Redesigning an antibody Fv against a Bradyrhizobium sediminis DUF2188 domain-containing protein

The starting design was an antibody Fv set against a helical face of the target, a DUF2188 domain-containing protein from Bradyrhizobium sediminis. All structures and effects on binding were computed from a model's assessment of the interface, not measured.

Target: MSIRRDTWYVAFRHPNGLPEAYARASRTFATELEAKQFAAERLVDGCDDVTAGTLNPHQPKRIIGSSQLPRWLGIDK

Starting design: VH: QVQLVQSGAEVKKPGSSVKVSCKAFGGTLGISPISWVRQAPGQGLEWMGRIFFFLGAANYAQKFQGRVTLIADKSTNTAYMELSSLRSEDTAVYYCAGHIIDRSGKVIQIWGQGTMVTVSS VL: DIQMTQSPSSLSASVGDRVTITCRASQGIDNELAWYQQKPEKAPKSLIYAASRLQSGVPSRFSGSGSGTDFTLTISSLQPEDFATYYCQQRYSGPLTFGGGTKVEIK

The predicted pose of the binder on its target:
Amino acid sequence: MSIRRDTWYVAFRHPNGLPEAYARASRTFATELEAKQFAAERLVDGCDDVTAGTLNPHQPKRIIGSSQLPRWLGIDK
Amino acid sequence: QVQLVQSGAEVKKPGSSVKVSCKAFGGTLGISPISWVRQAPGQGLEWMGRIFFFLGAANYAQKFQGRVTLIADKSTNTAYMELSSLRSEDTAVYYCAGHIIDRSGKVIQIWGQGTMVTVSS
Amino acid sequence: DIQMTQSPSSLSASVGDRVTITCRASQGIDNELAWYQQKPEKAPKSLIYAASRLQSGVPSRFSGSGSGTDFTLTISSLQPEDFATYYCQQRYSGPLTFGGGTKVEIK
Repeated sequence: MSIRRDTWYVAFRHPNGLPEAYARASRTFATELEAKQFAAERLVDGCDDVTAGTLNPHQPKRIIGSSQLPRWLGIDK
Repeated sequence: QVQLVQSGAEVKKPGSSVKVSCKAFGGTLGISPISWVRQAPGQGLEWMGRIFFFLGAANYAQKFQGRVTLIADKSTNTAYMELSSLRSEDTAVYYCAGHIIDRSGKVIQIWGQGTMVTVSS
Repeated sequence: DIQMTQSPSSLSASVGDRVTITCRASQGIDNELAWYQQKPEKAPKSLIYAASRLQSGVPSRFSGSGSGTDFTLTISSLQPEDFATYYCQQRYSGPLTFGGGTKVEIK
């Protein structure tokens, strides 16, 4: 029996008029590629403050801030 | 002014393959995926899969896994959907859909005009 | 796979009526729900994304609500151009499944 381990997260802020506490959300993924796909979709939906990073036990440790997302997604030079 | 333009209608025999193109005009395909959706005559919409141009990743509905291949050609702003081992049940209009970033930077969600694929013996 | 149950499958209404269409997911999908309008012989048109966000150019008489499993599309005052089939789609987890559709017909 294998245990699925999510080692990536994407955090974001919903773009709608929900209360601030409800606007913040996150989701986790087993792979960097899944996280990239999810992050790309959030940017298209107009979500704010989209960030990503790694979770234990993933190595190397990475934190991708909002300003770094375009480079991480491969759309920035 | 932005649009997704699909290749023309096709008539195919059972067991053959079809490849439908979907080219973006009037803007650029950003980081968003191009989705493929089909609709059999008189039926609802059925999601087949999606492809992310810049990531080179595709996701498929299990029903189509092994028969459908999605391709992205960034150099020509064109996505392709290839469906193999065609059966009469595959007779449908095939749509592509996605987001285009226009000249002003506005994100526009748009569908192609559809491609009728008829599978008959 | 997440199943999307849309109701009613069809309805008859008059211009000016308030129309409500519902969509229920077989499991929680947060707010990852889109609504589409399709007229005969035409490609679908995107109306609403993220459950409640109107697409650019969509009239304000359209609104969406809900989260989790239960979602609603409302047309506050039906216009002649609104007679069409409406679909919901969950975008939470692949496959990104559609509801069965709701045909809105003139009474």

Numbering runs sequentially along each chain, and residues without a heavy-chain or light-chain label belong to the target. The first two heavy-chain binding loops lay along the helix bearing Leu33, Gln37, Glu41 and Val44. Heavy-chain Arg50 and light-chain Arg91 formed salt bridges with Glu41, while light-chain Glu32 paired with Arg42 but sat near the like-charged Asp45. This Fv was the first working design, and each trial was built on, and compared with, the working design of the moment.

1. The first trial put proline in place of heavy-chain Ser32, which touched Val44, and alanine in place of heavy-chain Leu55, which lay against Lys36 and Gln37. Predicted affinity was far lower. The model found no reliable binding position; proline may have strained its loop, or alanine removed useful packing.

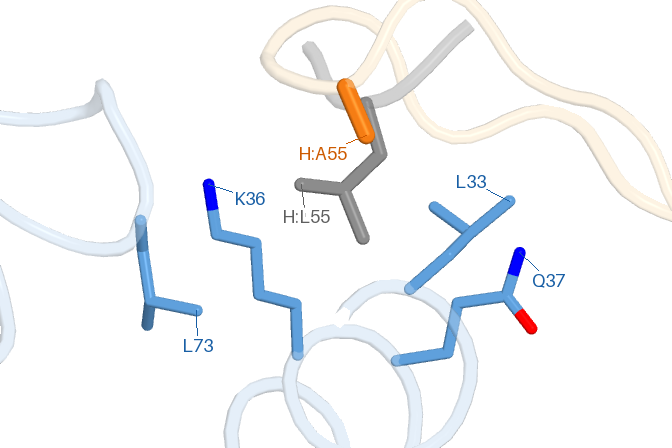
Alanine in place of heavy-chain Leu55 near target Leu33, Lys36, Gln37 and Leu73, with the old side chain gray, the new orange and target residues blue. These views use one predicted model apiece and draw its polar contacts as dashes; some don't hold up in repeat predictions, and the text doesn't count them.

2. Glutamate went in place of light-chain Arg53, which rested on Pro15, and tryptophan in place of light-chain Arg91, a partner of Glu41. The variant was much less likely to bind, by the model, and could not be placed confidently. Removing positive charge beside Glu41 was a plausible cause.

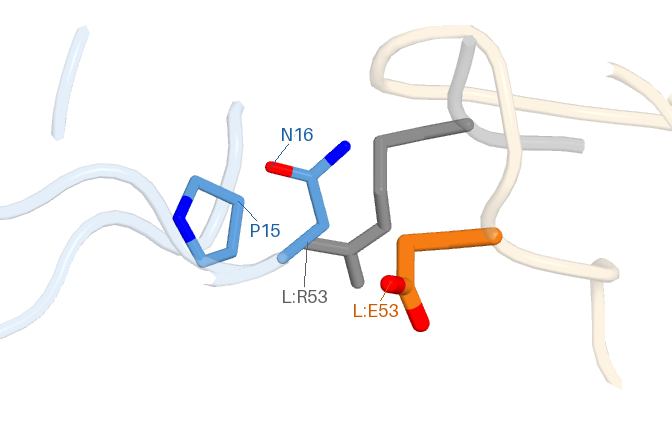
Glutamate in place of light-chain Arg53, with target Pro15 and Asn16.

3. This trial used serine in place of heavy-chain Ala57, which touched Leu33, and lysine in place of heavy-chain His99, which touched Val44. Predicted affinity was higher, and this became the working design. Both contacts persisted, while serine added a hydrogen bond to Gln37 and lysine a salt bridge to Asp45, which light-chain Tyr49 no longer touched. Heavy-chain Ile31 also reached Val44, and heavy-chain Phe54 reached Ala40 and Leu73. Adding polar partners without giving up those original contacts probably helped.

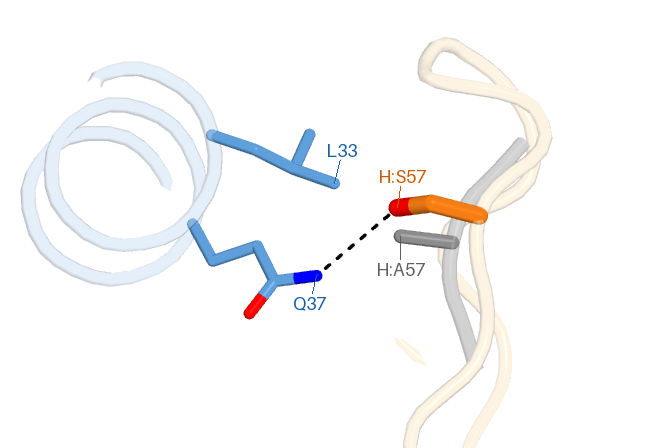
Serine in place of heavy-chain Ala57, with target Leu33 and Gln37.

4. Glycine was tried in place of heavy-chain Phe52, which covered Gln37 and Glu41, with alanine in place of heavy-chain Ser57, which contacted Leu33 and Gln37. Predicted affinity came out far lower, with no dependable arrangement of the complex. The starting design had accommodated that alanine, so suspicion fell mainly on the missing aromatic ring.

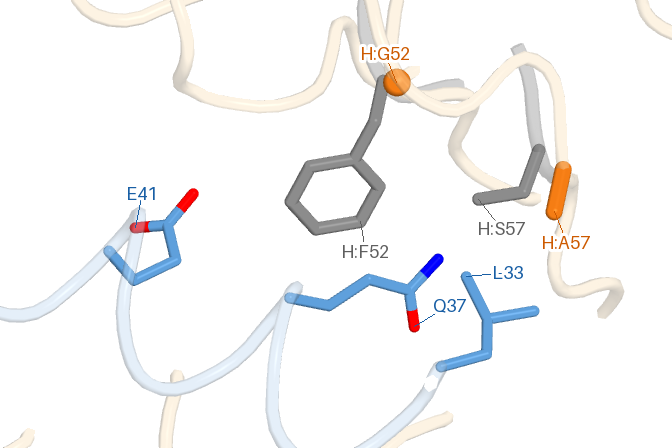
Alanine in place of heavy-chain Ser57 and glycine in place of heavy-chain Phe52, with target Leu33, Gln37 and Glu41.

5. Next came glycine in place of heavy-chain Leu55, then against Leu33, Lys36 and Gln37, and tyrosine in place of light-chain Ser52, which grazed Leu18. By the model, binding was less likely. Tyrosine settled against Leu18, but glycine made no lasting contact. Heavy-chain Phe52 lost Glu41, and heavy-chain Phe54 traded Leu73 for Lys36, suggesting that leucine had supported its neighbours.

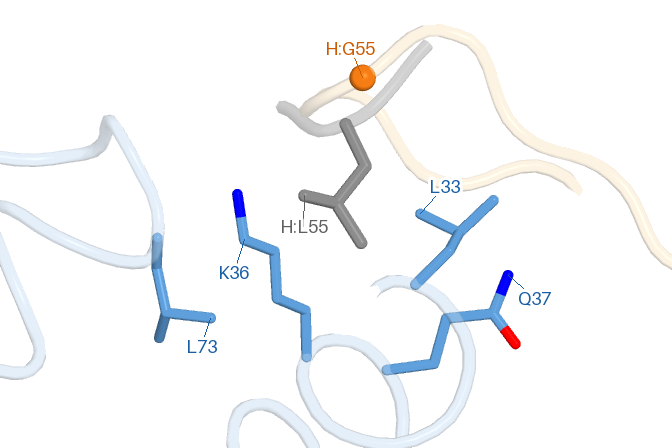
Glycine in place of heavy-chain Leu55, with target Leu33, Lys36, Gln37 and Leu73.

6. Arginine in place of heavy-chain Ser32, beside Val44, accompanied aspartate in place of light-chain Glu32, the partner of Arg42. The pair gave much lower predicted affinity. Arginine still touched Val44, but aspartate only brushed Arg27, apparently too short to bridge to Arg42.

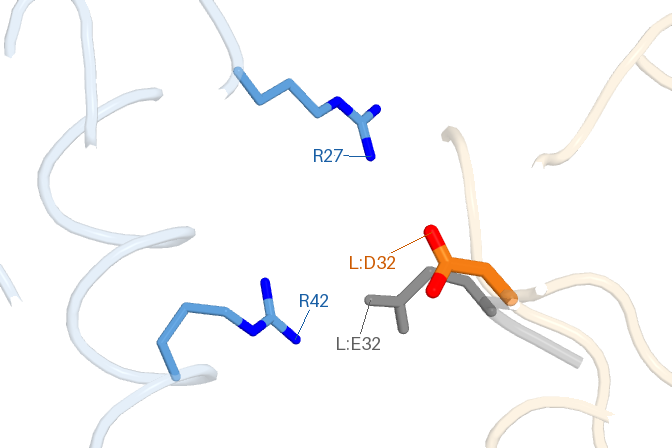
Aspartate in place of light-chain Glu32, with target Arg27 and Arg42.

7. Asparagine went in place of heavy-chain Phe52, over Gln37 and Glu41, and valine in place of light-chain Tyr92, which lay against Arg27 and shared a backbone hydrogen bond with it. The model rated binding far less likely and left the position uncertain. Both smaller residues lacked the flat ring that can lie along a long polar side chain.

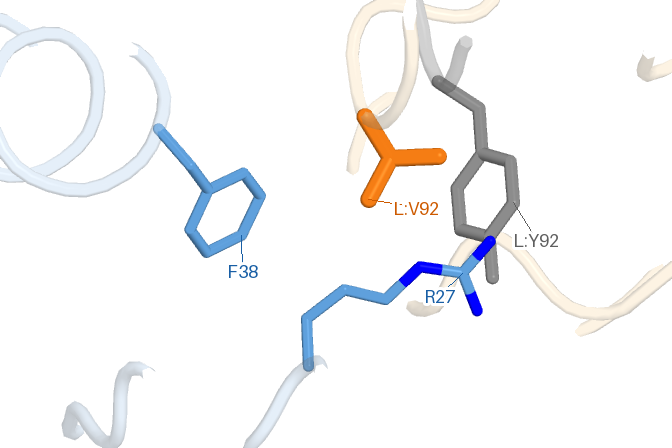
Valine in place of light-chain Tyr92, with target Arg27 and Phe38.

8. The replacements were arginine in place of heavy-chain Lys99, which contacted Val44 and Asp45, and phenylalanine in place of light-chain Tyr92, against Arg27. Predicted affinity was lower. Phenylalanine preserved the Arg27 contacts, whereas arginine stayed on Val44 and hydrogen-bonded to its backbone instead of bridging to Asp45. That lost bridge may have mattered, although heavy-chain Phe54 also left Ala40 and Leu73.

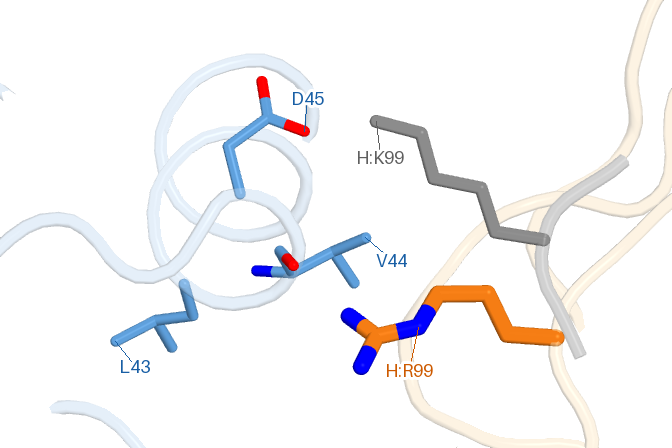
Arginine in place of heavy-chain Lys99, with target Leu43, Val44 and Asp45.

9. Arginine in place of heavy-chain Pro33 and tyrosine in place of heavy-chain Arg50 altered two neighbours of Glu41. With them came glutamine in place of heavy-chain Phe54, which touched Ala40, Leu73 and Ile75, and isoleucine in place of heavy-chain Leu55, which touched Leu33, Lys36 and Gln37. Predicted affinity was far lower. No trustworthy complex emerged, and the damage could not be traced to one replacement.

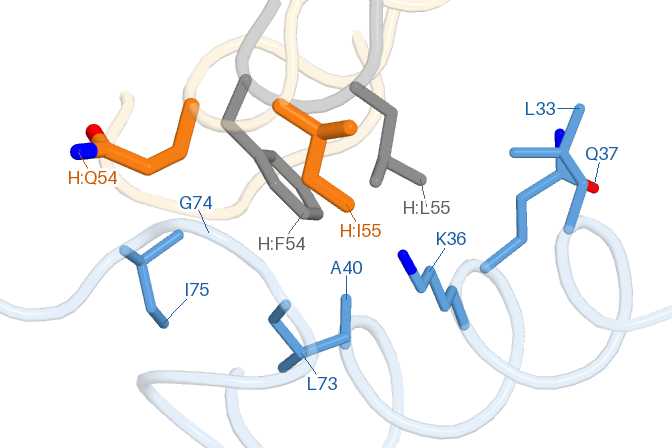
Isoleucine in place of heavy-chain Leu55 and glutamine in place of heavy-chain Phe54, with target Lys36, Gln37, Ala40, Leu73 and Ile75 among those drawn.

10. Glutamine was tested in place of heavy-chain Pro33, which rested on Glu41, with histidine in place of heavy-chain Arg50, which bridged to it. This variant was less likely to bind, by the model. Glutamine touched and hydrogen-bonded to Glu41, but histidine made no stable contact. A neutral hydrogen bond seemingly could not repay the lost charge pair.

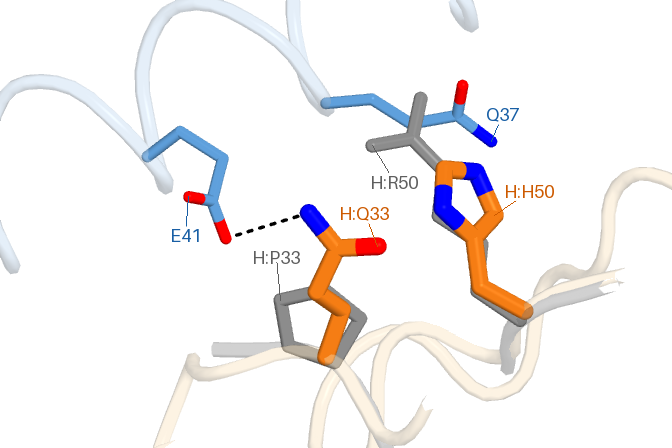
Glutamine in place of heavy-chain Pro33 and histidine in place of heavy-chain Arg50, with target Gln37 and Glu41.

11. Asparagine in place of heavy-chain Arg50, the Glu41 partner, was combined with alanine in place of light-chain Tyr92, against Arg27. Much lower predicted affinity followed, with no confident placement. Losing either the charge or the ring could have been responsible.

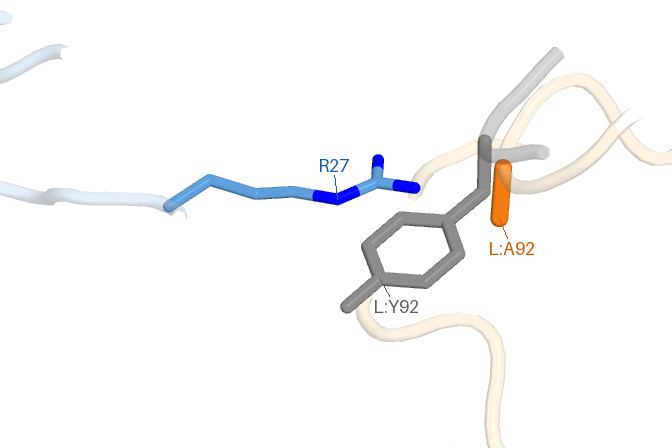
Alanine in place of light-chain Tyr92, with target Arg27.

12. Leucine went in place of heavy-chain Ile31, which touched Ala40, Leu43, Val44 and Ile75, and valine in place of light-chain Gly94, which had no regular contact. Predicted affinity was higher, and both replacements entered the working design. Leucine kept only Leu43 and Ile75, valine made no lasting contact, and heavy-chain Phe54 left Ala40. The contacts did not explain the gain.

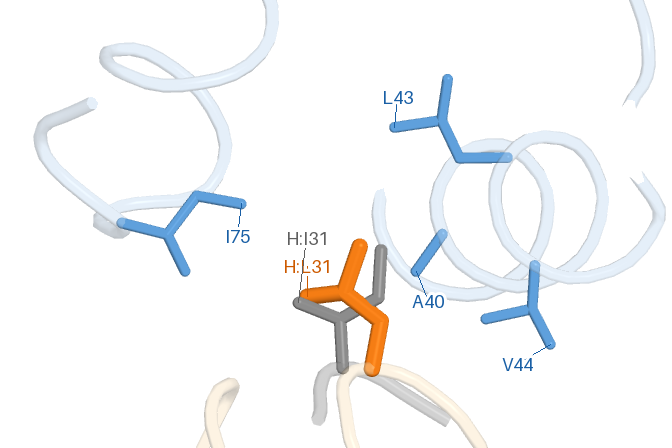
Leucine in place of heavy-chain Ile31, with target Ala40, Leu43, Val44 and Ile75.

13. This trial put glutamine in place of heavy-chain Phe53 and arginine in place of heavy-chain Ile101, neither previously in steady contact. It added isoleucine in place of heavy-chain Phe54, then against Gly74 and Ile75, and aspartate in place of light-chain Asn31, which grazed His14. The model judged binding more likely, making this the working design. Glutamine stayed clear, isoleucine brushed Leu73, Gly74 and Ile75, arginine brushed Leu43 and Val44, and aspartate still grazed His14. The benefit may have been indirect, since heavy-chain Leu31 reached Val44 and light-chain Arg53 settled on Pro15, hydrogen-bonding to its backbone.

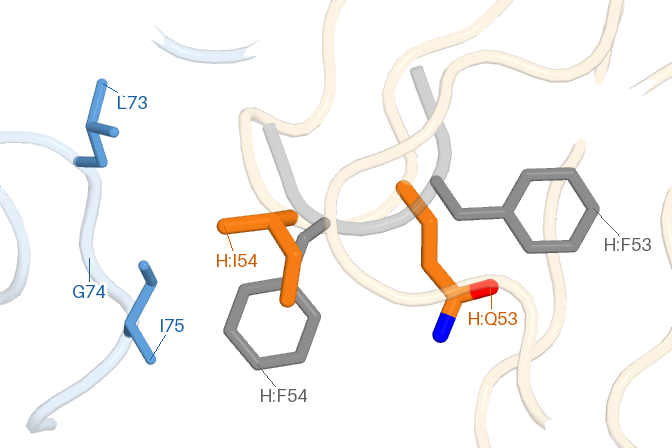
Isoleucine in place of heavy-chain Phe54 and glutamine in place of heavy-chain Phe53, with target Leu73, Gly74 and Ile75.

14. Threonine in place of heavy-chain Ala58 and valine in place of heavy-chain Ile100 changed residues without persistent target contacts. Predicted affinity was essentially unchanged, and neither was kept. Threonine only skimmed Gln37 and valine stayed clear, consistent with peripheral roles, though heavy-chain Leu31 picked up Ala40.

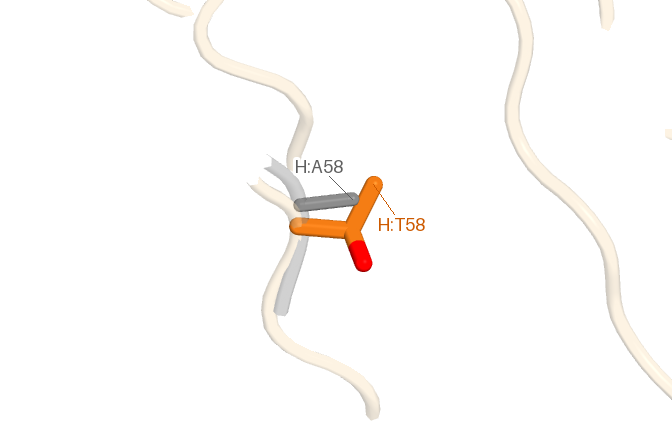
Threonine in place of heavy-chain Ala58, with no target residue near enough to draw.

15. Alanine went in place of heavy-chain Leu31, which met Leu43, Val44 and Ile75, and tyrosine in place of heavy-chain Leu55, which met Lys36, Gln37 and Leu73. Lysine in place of light-chain Arg91 and proline in place of light-chain Tyr92 altered partners of Glu41 and Arg27, respectively. Binding became far less likely, by the model, which offered no reliable complex. Disturbing both chains' contacts together obscured the cause.

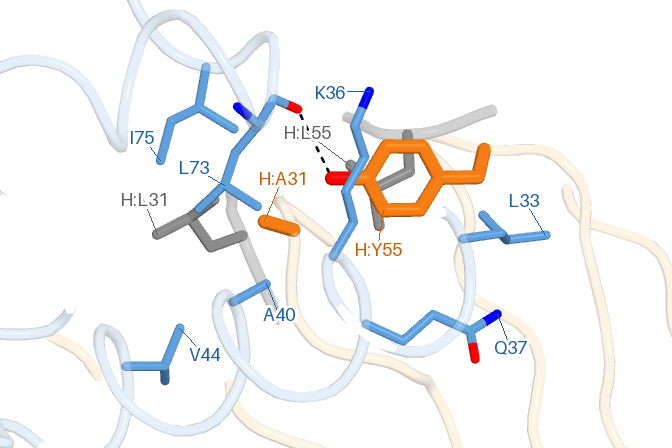
Tyrosine in place of heavy-chain Leu55 and alanine in place of heavy-chain Leu31, with target Lys36, Gln37, Val44, Leu73 and Ile75 among those drawn.

16. Phenylalanine in place of heavy-chain Leu31, against Leu43, Val44 and Ile75, came with arginine in place of heavy-chain Ser57, against Leu33 and Gln37. Histidine went in place of heavy-chain Lys99, at Val44 and Asp45, and glutamine in place of light-chain Tyr92, at Arg27. Predicted affinity was much lower and the placement uncertain. Crowding by the larger residues, or loss of the salt bridge or tyrosine ring, could have contributed.

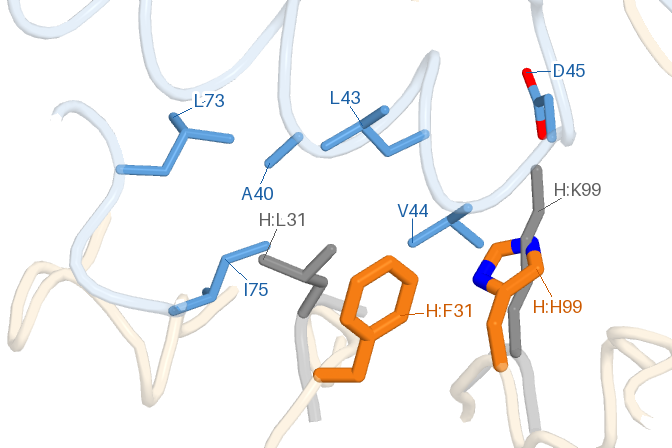
Phenylalanine in place of heavy-chain Leu31 and histidine in place of heavy-chain Lys99, with target Ala40, Leu43, Val44, Asp45, Leu73 and Ile75.

17. Methionine went in place of heavy-chain Phe52, over Gln37 and Glu41, and isoleucine in place of heavy-chain Leu55, against Lys36, Gln37 and Leu73. The trial also put glutamine in place of heavy-chain Arg101, which grazed Leu43 and Val44, and glycine in place of light-chain Arg53, which held Pro15. The result was far lower predicted affinity. Methionine and isoleucine kept the same partners, and glutamine skimmed Asp45 and Gly46. Glycine lost Pro15, while heavy-chain Leu31 lost Leu43 and heavy-chain Lys99 lost Val44, losses that probably contributed.

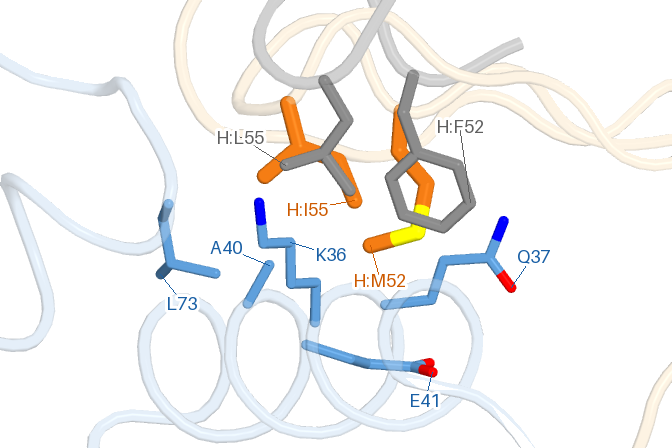
Isoleucine in place of heavy-chain Leu55 and methionine in place of heavy-chain Phe52, with target Lys36, Gln37, Ala40, Glu41 and Leu73.

The best design was that of trial 13, which also carried the replacements from trials 3 and 12. Its interface was modelled with confidence, and its predicted affinity was far higher than at the start.

Final design: VH: QVQLVQSGAEVKKPGSSVKVSCKAFGGTLGLSPISWVRQAPGQGLEWMGRIFQILGSANYAQKFQGRVTLIADKSTNTAYMELSSLRSEDTAVYYCAGKIRDRSGKVIQIWGQGTMVTVSS VL: DIQMTQSPSSLSASVGDRVTITCRASQGIDDELAWYQQKPEKAPKSLIYAASRLQSGVPSRFSGSGSGTDFTLTISSLQPEDFATYYCQQRYSVPLTFGGGTKVEIK

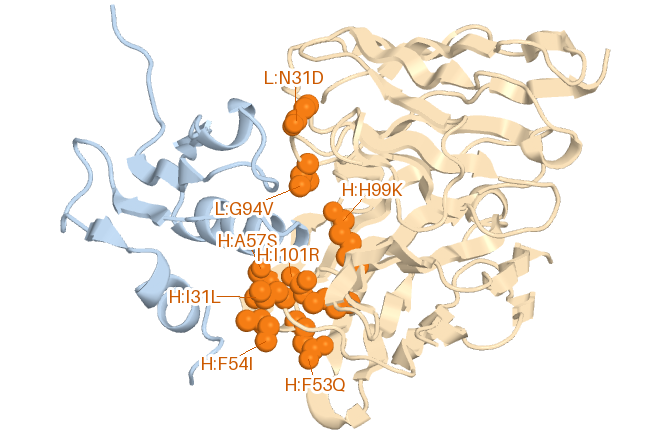
The final complex, with the target pale blue, the binder pale orange and side chains differing from the start as orange spheres.

Although no replacement was tested alone, the predictions favored matching the target's charges with side chains long enough to reach them: heavy-chain Arg50 and light-chain Arg91 for Glu41, heavy-chain Lys99 for Asp45, and light-chain Glu32 for Arg27 and Arg42. Around Gln37 they favored hydrogen bonds from heavy-chain Arg50, Ser57 and Asn59, with packing from heavy-chain Phe52 and Leu55. Heavy-chain Leu31 suited the nonpolar patch of Leu43, Val44 and Ile75, light-chain Tyr92 supplied a ring against Arg27, and light-chain Arg53 held Pro15. The predictions argued against stripping these charges, rings or leucines, and even against conservative replacements that broke a salt bridge.